User: The target is a DUF3368 domain-containing protein from Acidobacteriota, possibly just one domain of it: MKVVIADASCLILLTNLDQLDTLEKLYGEVWITGTVSAEYGLALPSFITIHDPTESSSLTKLLTTLDAGEASSIALALENQGCRIIIDEKKGRRIALTLGLDLTGTLGVLAEAAKLGFIKIDAALVDRLKTLGFRLSDELREEFLSGS

The starting minibinder, 87 residues long, is: QFFLEFLELPPDEREIILDIVDDLIDEVMELNPDLTDDEVDEADYLAFRFVVELIKTGGGGSREELYRKAREEVQKEVEKIKRRRQQ

The predicted pose of the binder on its target:
């Protein structure tokens, strides 16, 4: 099983959409850091577990460029070969990509879940995403139009 | 490896690079709302490497000049990305 690491923005968005369980459907277990847990601020379901990076050198370097949540998440990812990290913020995505990490975003999670039939991208979900300020990718539009 | 090269730059230069790339990718996303996350990441990576190289090799340009050069290069790459999708 591949380790999947999420950031606080992912948890917050999915919670607001009543889609947090989508992470369990796609991945089973999801890891977050203690810093991300504190940023999220709500009780965690059992499939989300807290794991912290054990080496300080990567975290220290990352903190010069990134906020604490993103830095801790990327540092954790660097210690877990083959993991996937979920990051939405541009700067965090840039650094993760530069470090060769396998990344996706929260909209990518929703699109994949819809493609596999775990959720439907219906008009209500689309409206909520637009209200929250997200622009729909072509992938999400295709899932909406297909009715899957 | 590239990230370590970036970290060796002076803090002021690192901040300028990240600010320029952030602003440029905001513009790319605004003008191209149909790009996928992977396509935006591709443009972002190209912009980041290009601005780092500009500072390392020329160094002397104003922020405005750096932005203008990076914008021109990234716009070309975005058009290539969009043409691949249409084929």
């Amino acid at each position: 099983m591949k380790v999947v690491i999420a950031d606080a923005s992912c948890l917050i968005l999915l919670t607001n959409l009543d889609q947090l369980d989508t992470l369990e459907k796609l991945y089973g277990e999801v890891w977050i850091t203690g810093t991300v847990s504190a940023e999220y601020g709500l009780a965690l379901p059992s499939f989300i577990t807290i794991h912290d990076p054990t080496e300080s050198s990567s975290l220290t370097k990352l903190l010069t460029t990134l906020d604490a949540g993103e830095a801790s998440s990327i540092a954790l990812a660097l210690e877990n070969q083959g993991c996937r990290i979920i990051i939405d913020e541009k700067k965090g995505r840039r650094i993760a990509l530069t470090l060769g990490l396998d990344l996706t975003g929260t909209l990518g999670v929703l699109a994949e879940a819809a493609k596999l039939g775990f959720i439907k991208i219906d008009a209500a979900l689309v409206d909520r995403l637009k209200t929250l300020g997200f622009r729909l990718s072509d992938e999400l539009r295709e899932e909406f139009l297909s009715g899957s | 490896q590239f990230f370590l090269e970036f970290l060796e730059l002076p803090p002021d230069e690192r901040e300028i690079i990240l600010d320029i790339v952030d602003d440029l990718i905001d513009e790319v996303m605004e003008l191209n709302p149909d790009l996928t996350d992977d396509e935006v990441d591709e443009a972002d990576y190209l912009a980041f490497r290009f601005v780092v190289e500009l500072i390392k090799t020329g160094g002397g340009g104003s922020r405005e000049e750096l932005y203008r050069k990076a914008r021109e290069e990234v716009q070309k790459e975005v058009e290539k990305i969009k043409r691949r999708r249409q084929q």

Where does it sit?

Model: Against a mostly helical site. Phe2, Phe3 and Leu7 on the binder's first helix meet the target's Lys61, Leu62, Ile95, Thr98 and Leu99. Its second and third helices face the target's Lys90, Arg93, Arg94 and Leu97, while its Arg85 pairs with the target's Asp138. All structures and binding effects here are computed estimates, untested by experiment.

User: What happens with I25D in the first round?

Model: It is computed to be strongly unfavorable. The binder's Ile25 rests against the target's Lys90, and with aspartate no reliable pose emerges. An acid could pair with lysine, but nonpolar contact with the lysine's carbon chain probably matters more here.

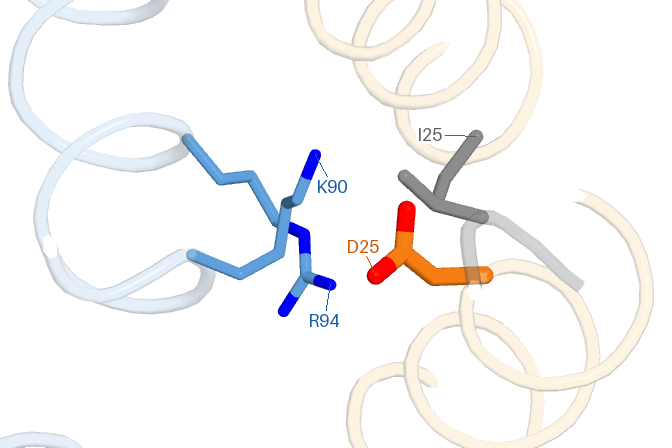
I25D near the target's Lys90 and Arg94, with the old side chain gray, the new one orange and target residues blue. Dashes in these pictures mark polar contacts in a single prediction; only those that persist from model to model count as bonds in the text.

User: And F3Y?

Model: This mutation is computed to be about neutral, so it is not kept. Like phenylalanine, tyrosine nestles against the target's Leu62, Ile95 and Leu99. Its new hydrogen bond to the target's Thr65 brings no evident gain.

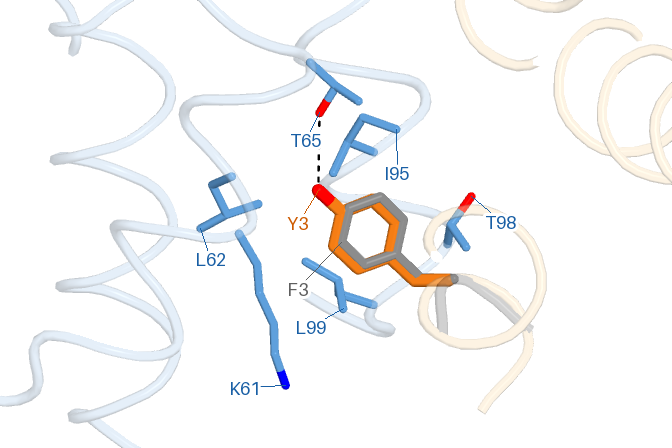
F3Y with the target's Leu62, Thr65, Ile95 and Leu99.

User: What about D44N?

Model: The computed effect is very unfavorable, leaving the binder's placement uncertain. Its Asp44 lies against the target's Arg94 and forms a salt bridge with it. Asparagine is similar in size but neutral, which points to the charge as important.

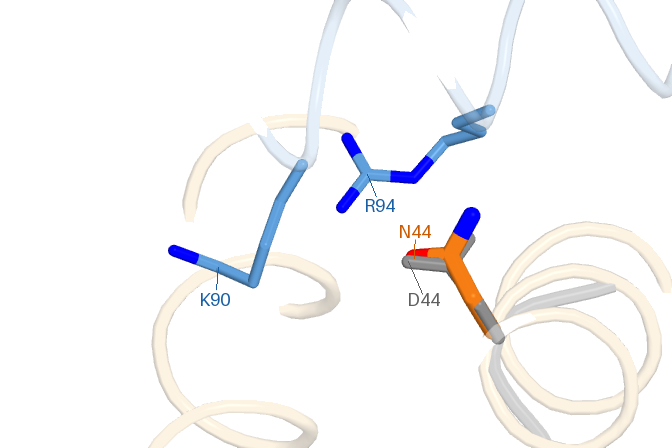
D44N overlaid on the earlier pose, with the target's Lys90 and Arg94.

User: How does F48Y fare?

Model: It is computed to be highly unfavorable, with no dependable pose. The binder's Phe48 leans on the target's Arg94 and Thr98. Tyrosine adds only a hydroxyl, which may lack room or a polar partner there.

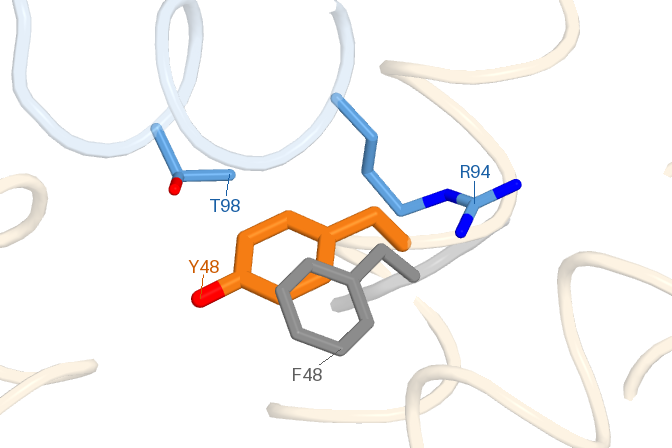
F48Y beside the target's Arg94 and Thr98.

User: What do L7K+D22E+I25L do together?

Model: The combination is computed to be strongly unfavorable, and the docking becomes unclear. Beforehand, the binder's Leu7 touches the target's Lys61, its Asp22 and Ile25 touch Lys90, and Asp22 also pairs with Arg94. Lysine facing lysine could repel, but no mutation can be singled out.

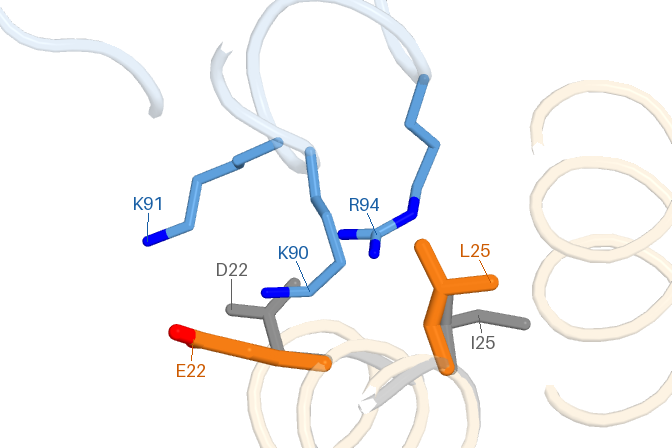
D22E and I25L overlaid on the earlier pose, with the target's Lys90, Lys91 and Arg94.

User: And F2L?

Model: A large unfavorable change is computed, without a trustworthy pose. The binder's Phe2 covers the target's Thr98. Leucine is also hydrophobic, so the ring's breadth or flatness may be what counts.

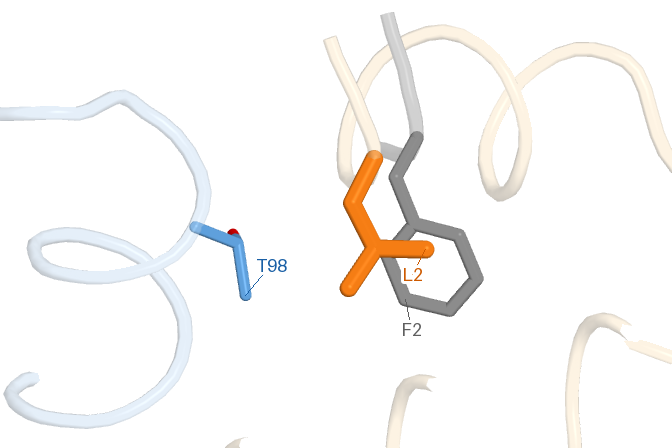
F2L next to the target's Thr98.

User: What does D22K do?

Model: It too is computed to be very unfavorable, and the binder finds no clear position. A longer, positive side chain replaces the aspartate that touches the target's Lys90 and pairs with Arg94, plausibly turning attraction into repulsion.

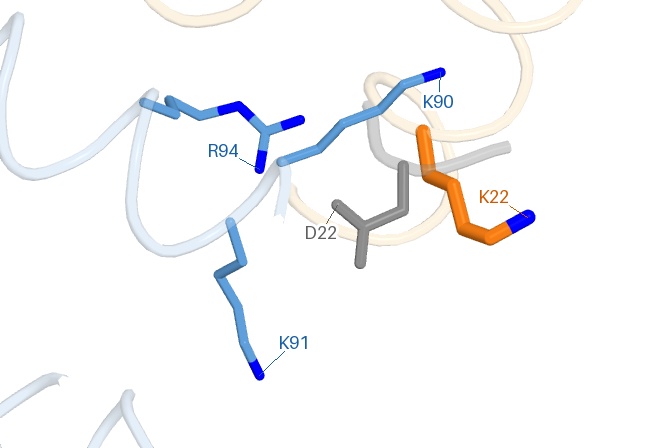
D22K with the target's Lys90, Lys91 and Arg94.

User: How about F3L+V21A+D26E?

Model: This set is computed to be heavily unfavorable, yielding no credible pose. It shrinks the binder's Phe3 in the hydrophobic patch and its Val21 against the target's Arg94, and lengthens the acid paired with the target's Lys90. Any of these could contribute.

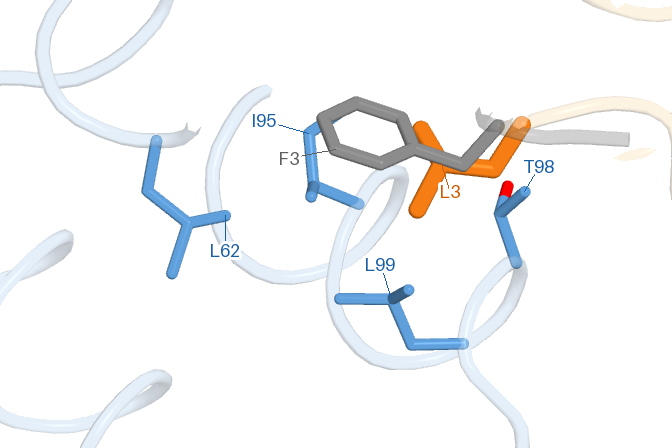
F3L overlaid on the earlier pose, with the target's Leu62, Ile95, Thr98 and Leu99.

User: What about D22E alone?

Model: By itself it is computed to be strongly unfavorable, with the pose again unresolved. Glutamate keeps the charge but adds a carbon. Since lysine also fares badly, the spot by the target's Lys90 and Arg94 seems to need a short acid.

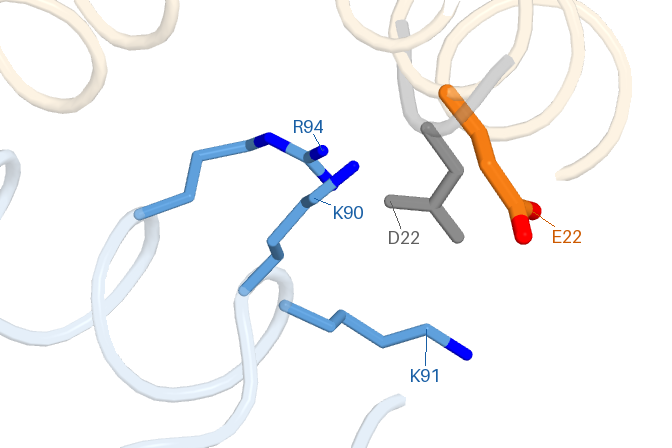
D22E with the target's Lys90, Lys91 and Arg94.

User: And F3Y+D26L+D44Q?

Model: The result is computed to be very unfavorable, and no convincing complex forms. F3Y alone is neutral, so suspicion falls on removing the acids that pair with the target's Lys90 and Arg94, though their shares cannot be separated.

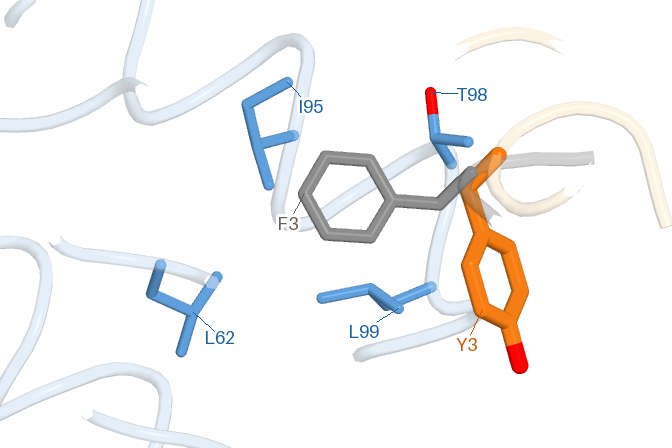
F3Y overlaid on the earlier pose, with the target's Leu62, Ile95, Thr98 and Leu99.

User: What comes of L18I+D22E+E30D?

Model: These are computed to be highly unfavorable, with no settled pose. The binder's Leu18 only grazes the target's Thr65, Lys91 and Arg94, and its Glu30 makes no lasting contact. D22E could suffice to explain the drop, so little is learned about the others.

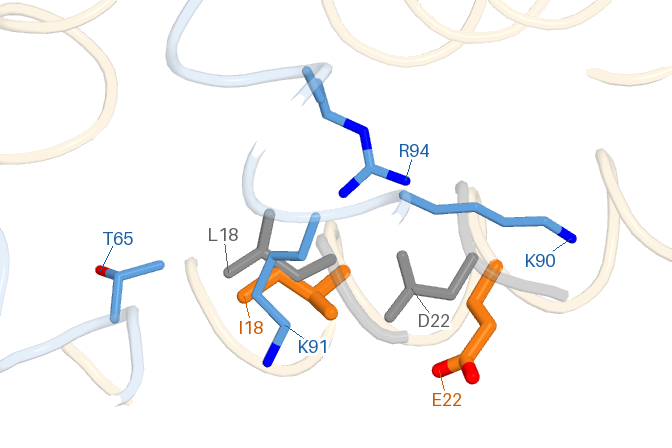
D22E and L18I with the target's Thr65, Lys90, Lys91 and Arg94.

User: How does D38E turn out?

Model: It is computed to be favorable and becomes the running best. Neither acid at this third-helix position touches the target consistently. The binder's Asn32 gains a backbone hydrogen bond to the target's Arg135, so the benefit may be indirect; the contacts leave its cause unclear.

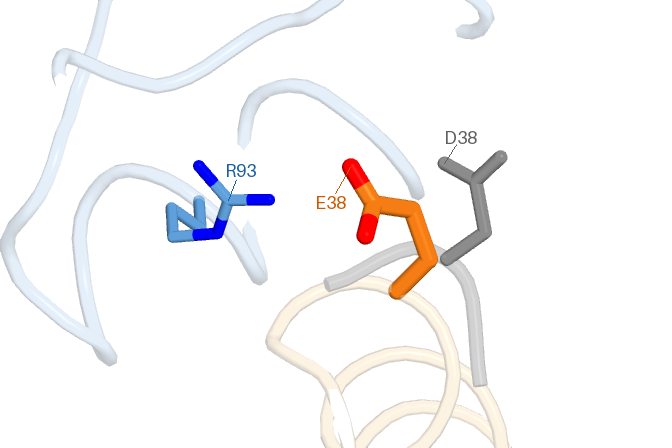
D38E with the target's Arg93.

User: And L18D on that background?

Model: A favorable effect is computed, and the running best now carries both mutations. The binder's Leu18 touches the target's Thr65, whereas aspartate lies against Lys91 and forms a salt bridge with it, the likely source of the gain. Elsewhere, the binder's Phe3 reaches Thr65, its Tyr45 reaches Thr98, and a salt bridge from its Asp37 replaces the backbone hydrogen bonds to Arg135.

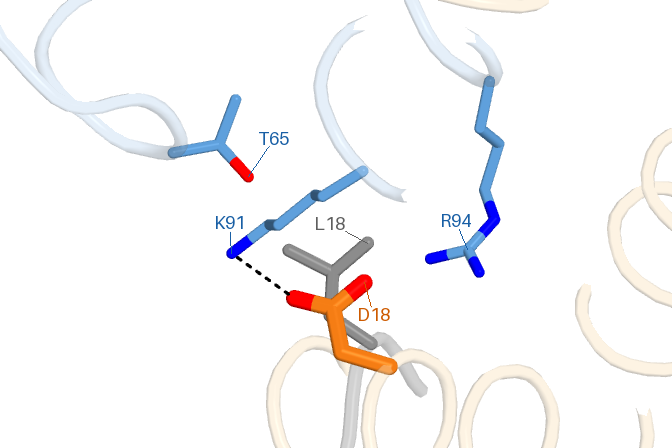
L18D with the target's Thr65, Lys91 and Arg94.

User: What does P11E do?

Model: It is computed to make little difference and is set aside. Neither proline nor glutamate at this second-helix position holds any contact with the target.

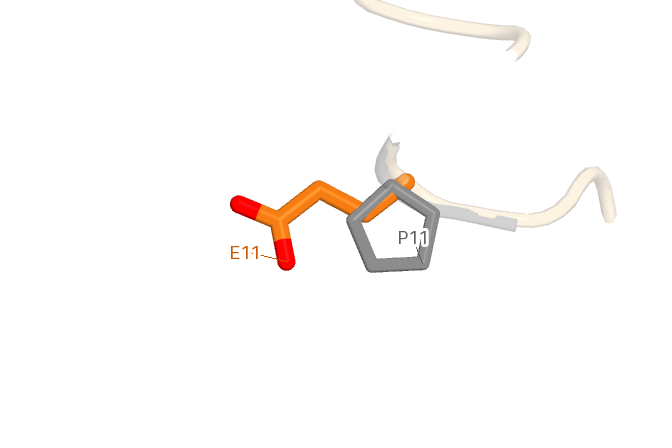
P11E, with no target residue close enough to draw.

User: What about D34M+D37E+Y45V?

Model: Together they are computed to be favorable, and all join the running best. The binder's loop residue 34 goes from brushing the target's Ser137 to brushing Asp138. Glu37 gives up the Arg135 salt bridge and sits near the target's like-charged Asp88, while Val45 keeps Leu97 but loses Thr98. In return, the binder's Leu7 meets Thr65, its Asp41 meets Leu97, and its Pro33 backbone hydrogen-bonds to Arg135. These mixed changes do not clearly explain the gain, and no single mutation earns the credit.

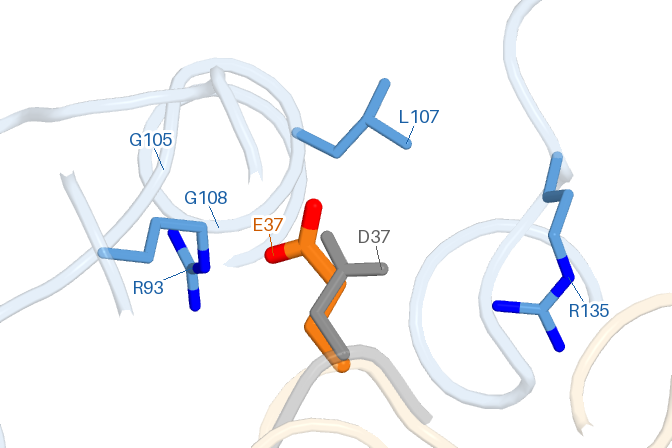
D37E with the target's Arg93, Leu107 and Arg135.

User: And P11E in this new setting?

Model: Again it is computed to be essentially neutral and is left out. The position stays clear of the target with either side chain.

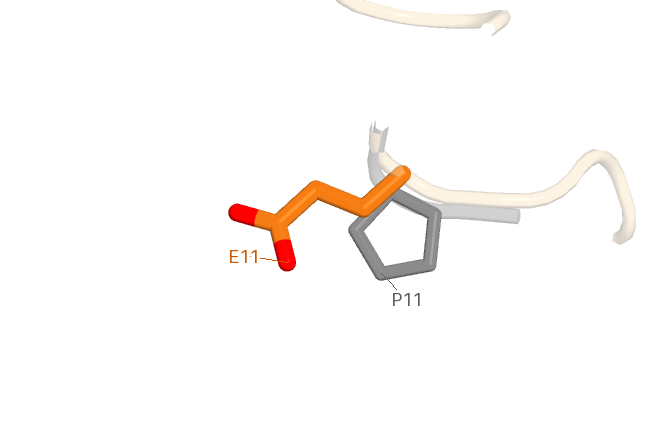
P11E, with no target residue within drawing range.

User: How does F3L+E15K+D41E fare?

Model: It is computed to be unfavorable, so the running best stands. The binder's Leu3 retains the target's Leu99 but loses Leu62, Thr65 and Ile95. Position 15 remains out of contact, and Glu41 keeps the aspartate's contacts with the target's Arg93 and Leu97. The binder shifts, gaining contacts around its first helix and Arg14 but losing the Lys91 salt bridge and packing against Lys90. The missing ring is a plausible cause, though F3L is never tested alone.

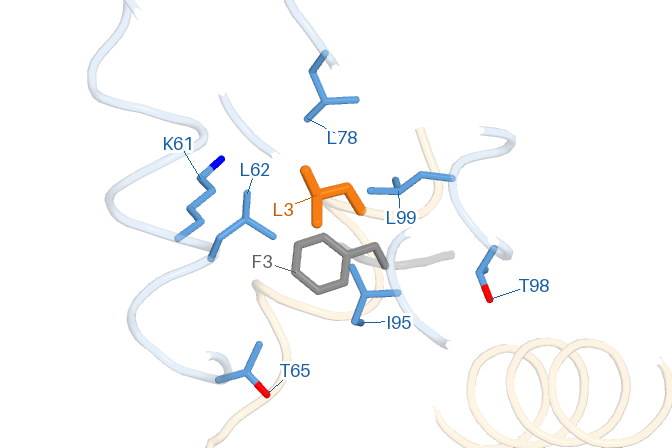
F3L with the target's Leu62, Thr65, Ile95 and Leu99.

User: Which design is best overall?

Model: The one carrying L18D+D34M+D37E+D38E+Y45V. It is computed to be far more favorable than the start, with a confidently predicted interface. Its sequence is: QFFLEFLELPPDEREIIDDIVDDLIDEVMELNPMLTEEEVDEADVLAFRFVVELIKTGGGGSREELYRKAREEVQKEVEKIKRRRQQ

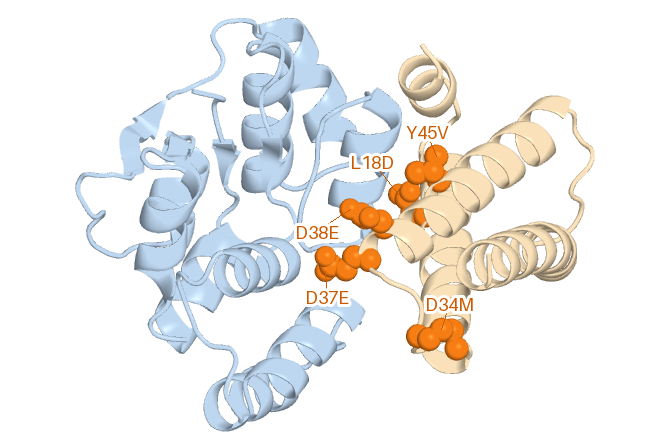
The final complex, with the target pale blue, the binder pale orange and the mutated side chains as orange spheres.

User: So what does this target want from a binder?

Model: The predictions favor acids facing its basic residues. The binder's Asp22 and Asp44 hold the target's Arg94, and Asp18 adds a partner for Lys91. The binder's Asp26 and Asp41 pair with Lys90 and Arg93, though neither is tested alone.

They also favor nonpolar packing: phenylalanine at binder position 2 against the target's Thr98, phenylalanine at 48 against Arg94 and Ile95, and isoleucine at 25 against Lys90. Either phenylalanine or tyrosine suits position 3, among the target's Leu62, Ile95 and Leu99.

The changes they argue against are lengthening Asp22 or reversing its charge, neutralizing Asp44, putting aspartate at 25, replacing Phe2 with leucine and adding a hydroxyl to Phe48. At this site, even conservative substitutions can carry a large predicted cost.